# Side-chain replacements in a minibinder against an LprI family protein

The surface covered by this binder was formed by several helices and a glycine-rich loop, and it mixed charged side chains with leucines and exposed backbone. It belonged to a lysozyme inhibitor LprI family protein from Paracidovorax oryzae. All structures and outcomes here came from computation rather than experiment.

The target sequence: MPLKTSLLSALFALALAGGAQAAAATAAKAEAGTSDEVDCSREQTSTVGMRICASRDLERAEQELKATRQKLRKASDPGTRKALDALFKASDTYTDALCEAKTKSGEGGTLHGVALGMCLAGETRRQNQVLLDLLNRPEGS

The starting 63-residue minibinder: QELSDRAEDVIAFASFKLRRNGFSDEEISEFISRFVEDSGGSVDFDNDDDVARFLSALEAAVA

The predicted pose of the binder on its target:
């Protein structure tokens, strides 16, 4: 079986090298979006649960902000729309810088990523509330 | 293969930053895989020197 053993060894070696990359990539995908078996309405006591719920929460906050931004742009004339697009870019830059600064002390720990995700979600919701207040102002009353 | 809590945290941190900067889940996986390949096929995400190099590559990718 030397040819089959050789091929199996080569595939096994490639699987081991790709296995380390695949494990890291699989972990990233799991943390990026899967929530099927985790109940985020309950308190999470494991780092895996905390990461899943932080990812899910951030995604929800970003979806809500995107929807609000679209509504506000649609309700605005082209000049205001240009000003809003500049505001949105500045707000995103501010959020990234703020969350970098607020979570820097956790670098090297086991909850640094969770803290980043939580900070991003919180700041995204704060921006969303500001924009909802603009969008929901009474017109011409 | 199982990763340590710290290694999983480092990958989660990178995933949050990359996704914030418009990377899809597939692009995030590709970024991590390319870093491992460029590092000679072996990276320990629980090793301080390897993590420092990874975080430097991450900062360059989102700059």
């Amino acid at each position: 079986m030397p040819l089959k053993t050789s091929l199996l060894s080569a595939l096994f070696a490639l699987a081991l090298a790709g296995g380390a990359q695949a494990a890291a990539a699989t972990a990233a995908k799991a943390e990026a979006g899967t929530s099927d078996e985790v109940d985020c309405s309950r308190e999470q006591t494991s780092t895996v649960g905390m990461r899943i719920c932080a990812s899910r929460d951030l995604e929800r906050a970003e979806q809500e902000l995107k929807a609000t931004r679209q509504k506000l742009r649609k309700a605005s004339d082209p000049g205001t729309r240009k000003a809003l697009d500049a505001l949105f870019k500045a707000s995103d830059t501010y959020t990234d810088a703020l969350c970098e600064a607020k979570t820097k002390s956790g670098e090297g720990g086991t909850l640094h990523g969770v803290a980043l995700g939580m900070c991003l979600a919180g700041e995204t919701r704060r921006q969303n509330q500001v924009l909802l207040d603009l969008l929901n102002r009474p017109e011409g009353s | 293969q199982e990763l340590s809590d710290r290694a999983e945290d480092v990958i989660a941190f990178a995933s949050f930053k990359l996704r914030r900067n418009g990377f899809s889940d597939e692009e995030i996986s590709e970024f991590i895989s390319r870093f491992v390949e460029d590092s000679g096929g072996s990276v320990d995400f629980d090793n301080d020197d390897d993590v420092a190099r990874f975080l430097s590559a991450l900062e360059a990718a989102v700059a």

The binder laid its first helix across this surface. Each variant was built on the best design so far, called the reference, and compared with it. Position numbers always refer to the binder.

## F to Y at position 13

Replacing F with Y at position 13 was predicted to stabilize the complex. In the first helix, the phenylalanine had rested against the target's H112, G113 and L116. Tyrosine kept these contacts and added a hydrogen bond to the target's E100, so its hydroxyl probably helped by reaching a carboxylate beside the ring's existing site. This variant became the reference.

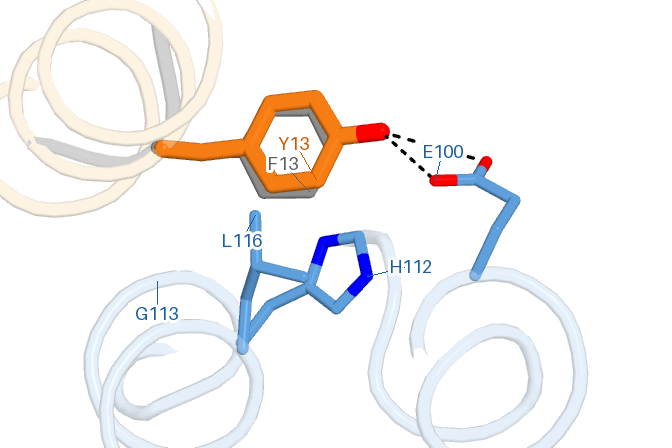
F to Y at position 13 near target E100, H112, G113 and L116, with the old side chain gray, the new one orange and target residues blue. These views use one predicted model apiece and draw its polar contacts as dashes; the text goes by what most predictions agree on, which may be fewer bonds.

## D to E at position 5, R to G at position 19

This pair scored far below the reference. Binder D5 had hydrogen-bonded to target T47 and touched T110, while binder R19 only grazed the target. The variant could not be placed reliably. A longer acid may have fitted poorly, or glycine may have loosened the first helix.

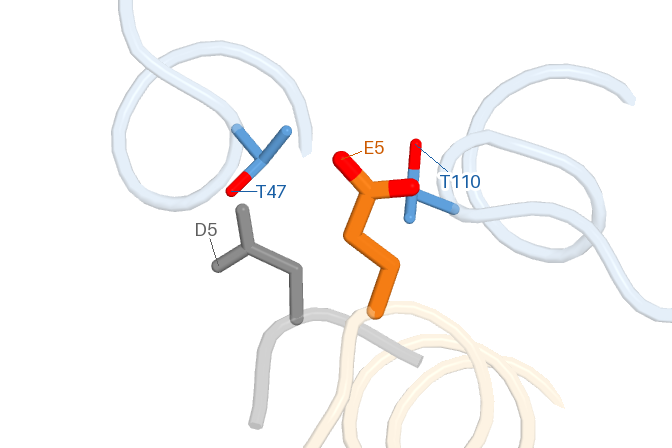
D to E at position 5, laid onto the earlier pose, with target T47 and T110.

## K to I at position 17, D to E at position 25

The predicted effect was strongly negative, and the binding arrangement became uncertain. Binder K17 had formed a salt bridge with target E100, which isoleucine cannot do. D25, in the binder's second helix, had no consistent target contact, making the lost lysine the likelier cause.

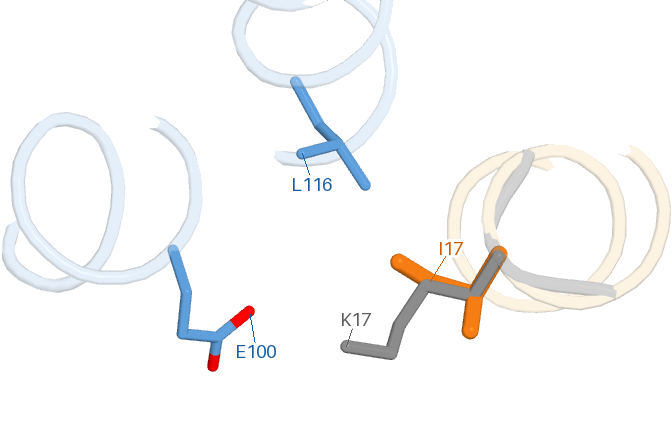
K to I at position 17, laid onto the earlier pose, with target E100 and L116.

## D to N at position 5, R to M at position 20

These replacements ranked much lower, with no dependable pose. Binder R20 had formed salt bridges with target E62 and D96 while lying against L120. Methionine offers a long chain but no charge for those acids. Position 5 also lost its charge near target T47, so either replacement could have been responsible.

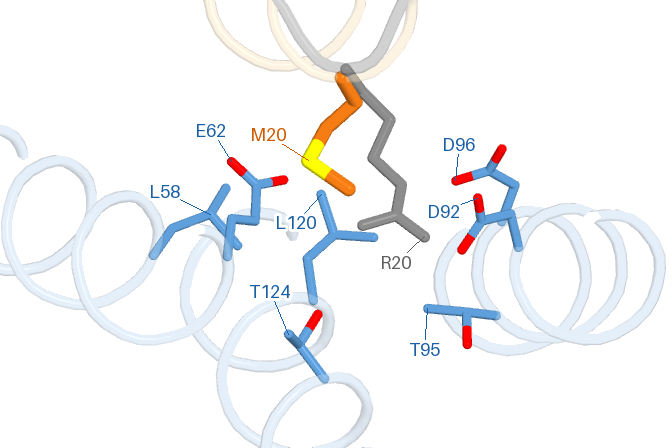
R to M at position 20, laid onto the earlier pose, with target residues including E62, D96 and L120.

## R to D at position 19, V to F at position 36

The combination was predicted to destabilize the complex greatly. Binder R19 had brushed target S55 and E59, and V36, in the second helix, had touched target A20. Aspartate near an acid might be repelled, and phenylalanine might crowd a valine's space, but the pose was too uncertain to tell.

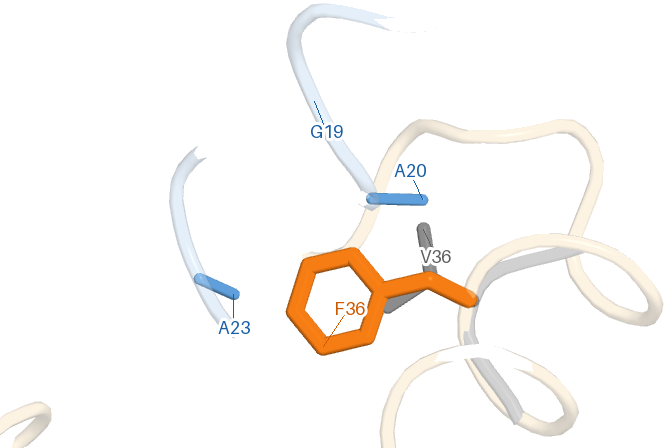
V to F at position 36, laid onto the earlier pose, with target G19, A20 and A23.

## R to A at position 6, R to K at position 20

This variant fell far below the reference and lacked a trustworthy pose. Binder R6 had skimmed the target's loop from G108 to T110. Lysine retained the charge at position 20, but may not have spanned target E62 and D96 as arginine's broad guanidinium group did. Neither replacement was tested alone.

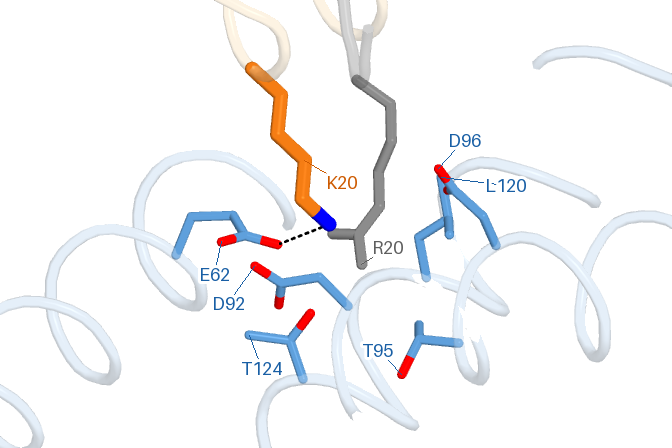
R to K at position 20, with target residues including E62, D96 and L120.

## D to S at position 9, Y to L at position 13

Together, these had a large negative predicted effect and left the binder's placement unresolved. Binder D9 had touched target T110, L111 and H112 and hydrogen-bonded to the backbone of H112 and G113. Serine is shorter and uncharged, while leucine lacks the ring and the hydroxyl that reached target E100.

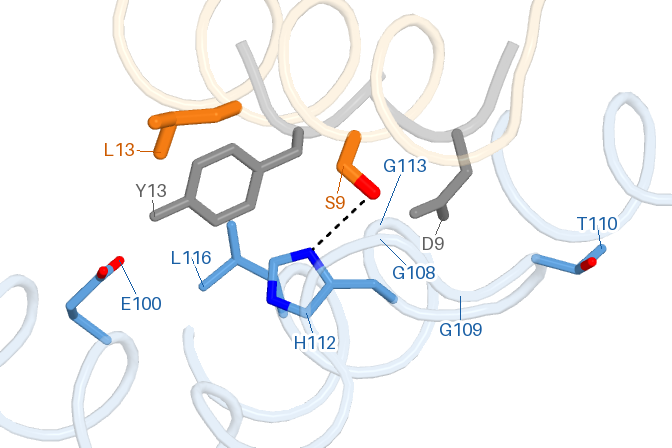
D to S at position 9 and Y to L at position 13, with target residues including E100, T110, H112 and G113.

## D to S at position 9

On its own, serine at position 9 also scored far below the reference, again without a reliable pose. Target H112 and G113 begin a helix, where backbone NH groups lack their usual partners and a negative charge is welcome. The binder's aspartate probably capped this helix end in a way that serine could not.

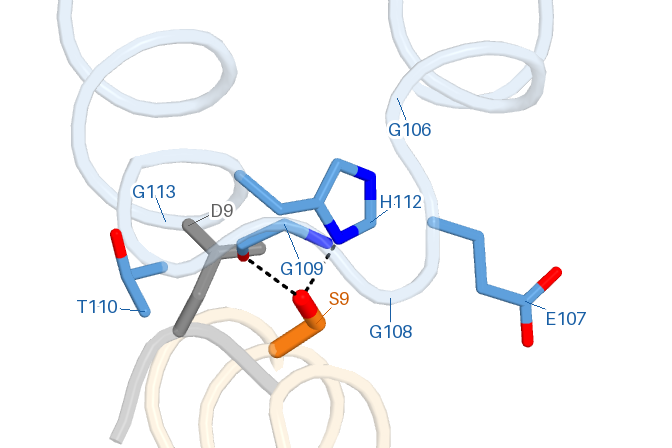
D to S at position 9, with target residues including T110, H112 and G113.

## Y to L at position 13, R to N at position 20

The pair ranked far lower, and no convincing arrangement emerged. It removed both the binder's hydrogen bond to target E100 and the arginine that paired with target E62 and D96. Short, neutral asparagine cannot make those salt bridges, though the two losses could not be separated.

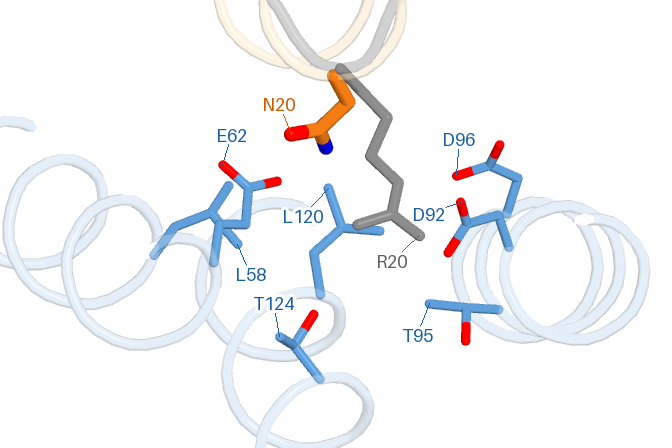
R to N at position 20, laid onto the earlier pose, with target residues including E62, D96 and L120.

## D to Y at position 5, F to G at position 16

A large destabilization was predicted, with the pose left in doubt. Binder F16 had nestled among target A54, S55, L58, G113, L116 and G117, where the glycines leave room for a ring. Removing its side chain would leave that space empty, while tyrosine at position 5 may have been too bulky beside target T47 and T110.

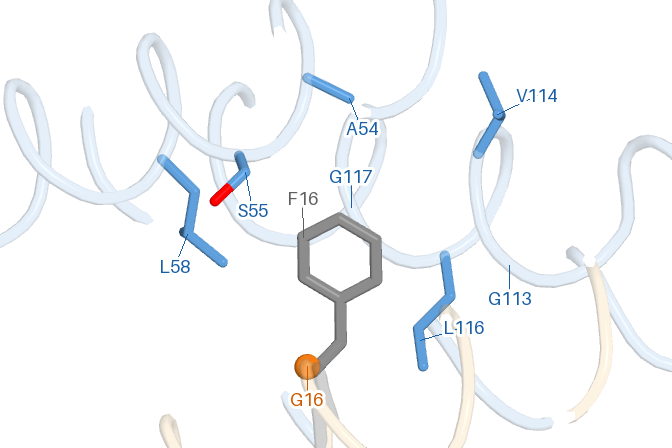
F to G at position 16, laid onto the earlier pose, with target residues including L58, G113, L116 and G117.

## F to E at position 16, G to Y at position 41

This variant scored much lower and could not be positioned with confidence. Glutamate put a charge where the binder's ring had met a largely nonpolar patch around target L58 and L116, a plausible penalty. G41, in a binder loop, had no regular target contact, although replacing it could have strained the fold.

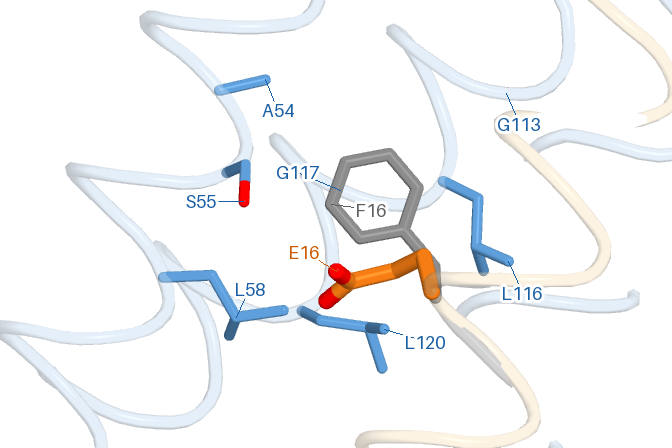
F to E at position 16, laid onto the earlier pose, with target residues including L58, G113, L116 and G117.

## D to P at position 25, S to D at position 42

The predicted effect of this pair was positive. Neither original residue had made lasting contact with the target. Afterward, the proline in the second helix just grazed target E31, and the loop aspartate still had no regular partner. The binder shifted, and its R19 gained contact with target L58 and a hydrogen bond to the S55 backbone. The replacements' own contacts did not explain the gain. Both were carried into the new reference.

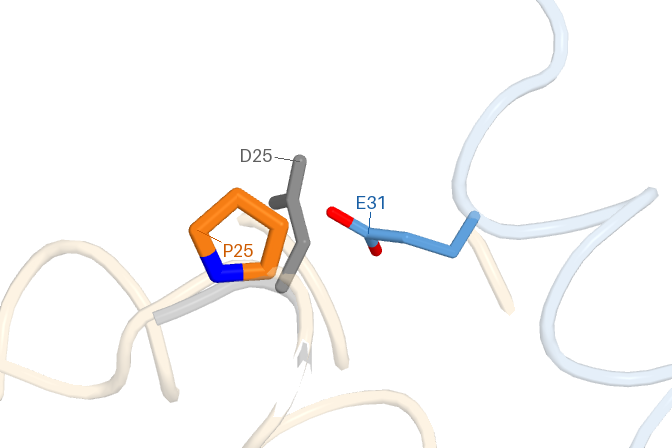
D to P at position 25, with target E31.

## K to M at position 17

Methionine here was predicted to destabilize the complex severely, and no firm pose remained. Binder K17 had paired with target E100 and leaned against L116. Methionine is similar in length and should suit a leucine neighbor, so the missing positive charge was the likely problem, consistent with the earlier isoleucine variant.

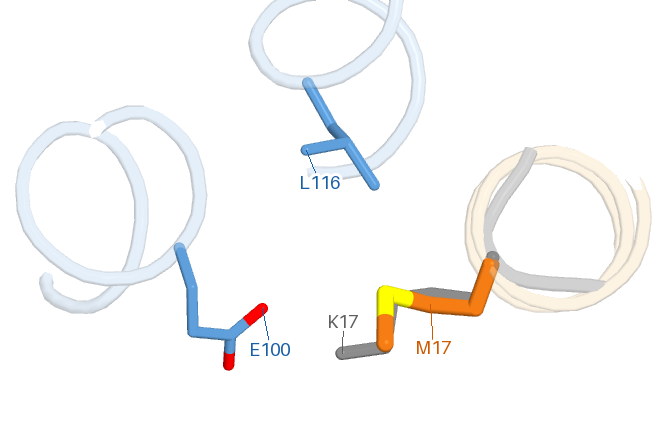
K to M at position 17, laid onto the earlier pose, with target E100 and L116.

## A to L at position 12, E to Q at position 27

These replacements scored above the reference. Alanine at position 12 had touched only target R51, whereas leucine also reached G113 and V114. Position 27, in the second helix, remained without a regular partner. As the binder moved, its D5 gained a salt bridge with target R51 and its D9 a hydrogen bond to the V114 backbone, while its R19 lost the bond to S55. Fuller nonpolar packing by leucine was a plausible explanation, but it was not tested alone. This variant became the reference.

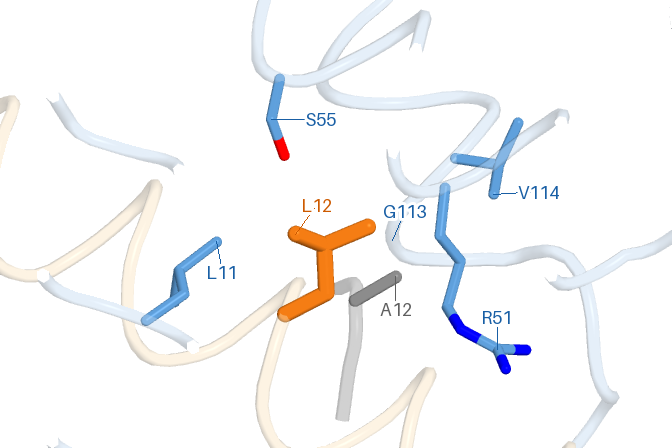
A to L at position 12, with target residues including R51, G113 and V114.

## Y to D at position 13

Aspartate at position 13 ranked far lower. It hydrogen-bonded to target H112, but gave up tyrosine's bond to E100 and its packing against H112, G113 and L116. One polar contact apparently could not make up for the ring, and an acid near target E100 may have added repulsion.

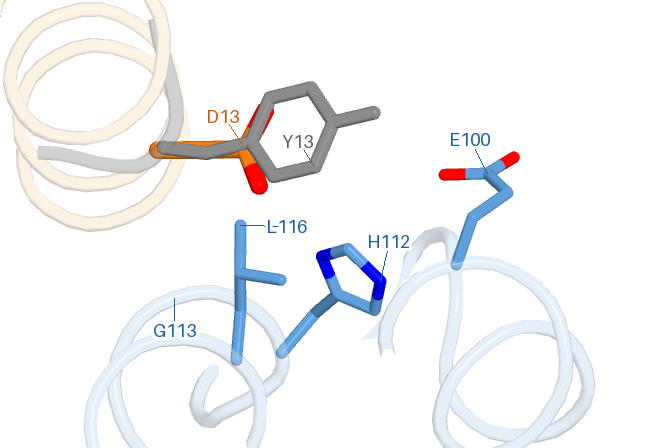
Y to D at position 13, with target E100, H112, G113 and L116.

## E to V at position 2, R to D at position 19

The predicted effect was negative by a wide margin. In this reference, binder R19 formed a salt bridge with target E62. Aspartate placed a like charge near that acid, and the binder moved. Position 2 had no persistent target contact before or after, which suggested that the charge reversal was the main cause.

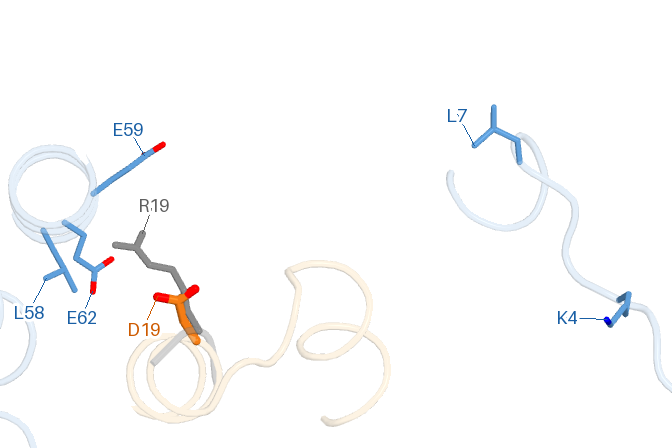
R to D at position 19, with target residues including L58, E59 and E62.

## I to T at position 11

This variant scored about level with the reference, which was retained. Although in the first helix, binder I11 had no consistent target contact. Threonine only brushed target T26 and A27 in a shifted pose, suggesting that this position contributed little to the interface.

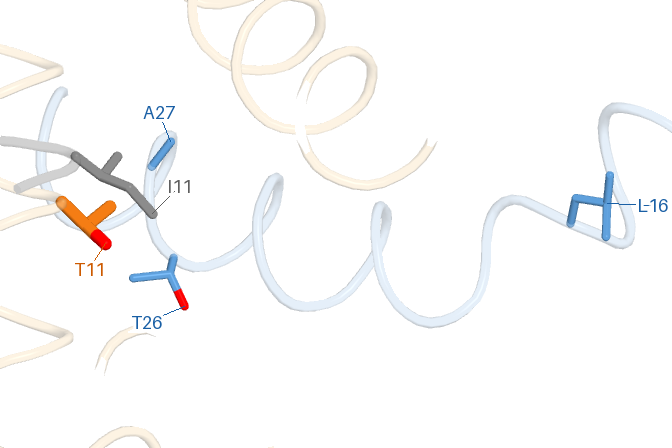
I to T at position 11, with target L16, T26 and A27.

## Q to S at position 1, I to L at position 28

The ranking was essentially unchanged, so neither replacement was kept. Both original residues lacked regular target partners. With the binder repositioned, its terminal serine grazed target F12 and the leucine in its second helix met target L7, without a clear predicted benefit.

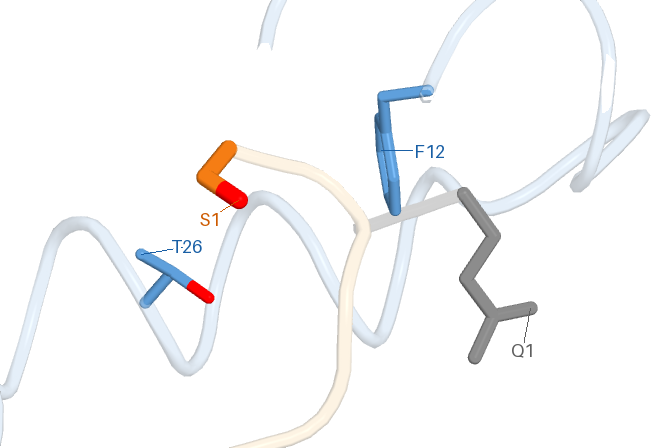
Q to S at position 1, with the old binder laid onto the new pose, near target F12 and T26.

## S to L at position 29, F to L at position 45

The predicted effect was roughly neutral, and the reference stayed. Neither position had engaged the target consistently. In a changed pose, binder L29 in the second helix met target F12, and binder L45 in a loop met target L3. Further contacts appeared at the target's N terminus, but touching more of this segment brought no evident advantage.

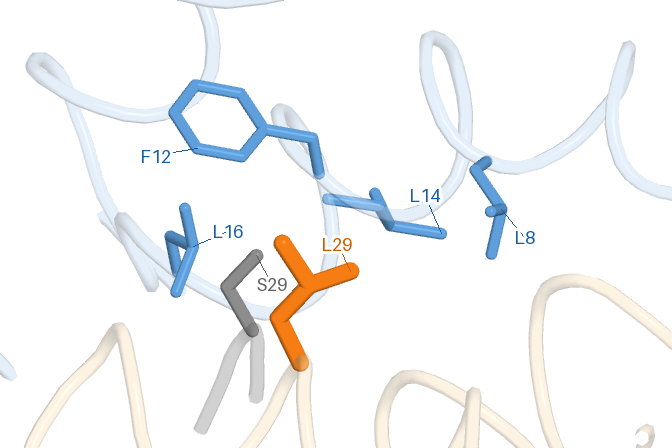
S to L at position 29, with target L8, F12, L14 and L16.

## What this target wants from a binder

The best design carried A to L at position 12, F to Y at position 13, D to P at position 25, E to Q at position 27 and S to D at position 42. It ranked far above the start, with a confidently predicted interface.

Its sequence: QELSDRAEDVILYASFKLRRNGFSPEQISEFISRFVEDSGGDVDFDNDDDVARFLSALEAAVA

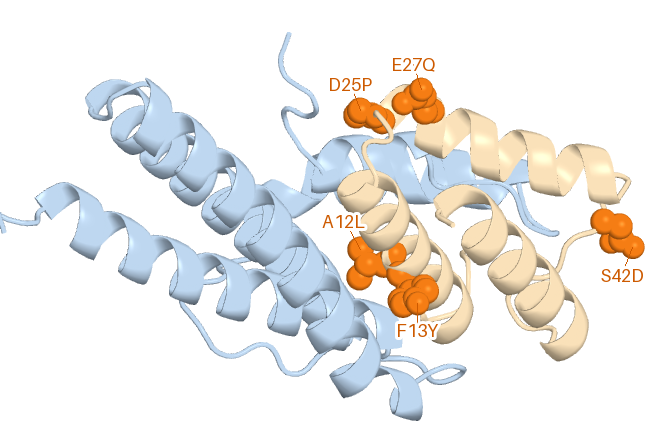
The final complex, with the target pale blue, the binder pale orange and side chains that differ from the start as orange spheres.

The predictions favored an interface carried by the binder's first helix. Single replacements gave the clearest guidance: aspartate at position 9 for the backbone at the start of the target's H112 helix, tyrosine at position 13 for packing and a hydrogen bond to target E100, and positively charged lysine at position 17 for the same acid.

Paired replacements gave less certain support for leucine at position 12 against target V114, phenylalanine at position 16 against target L58 and G117, and aspartate at position 5 beside target T47 and R51. They also favored arginines at positions 19 and 20, facing the target's E62 and D96.

The predictions argued against removing these charges, stripping the aromatic rings or pointing acids at the target's acidic residues. Extra contacts with the target's N-terminal segment offered no clear predicted gain.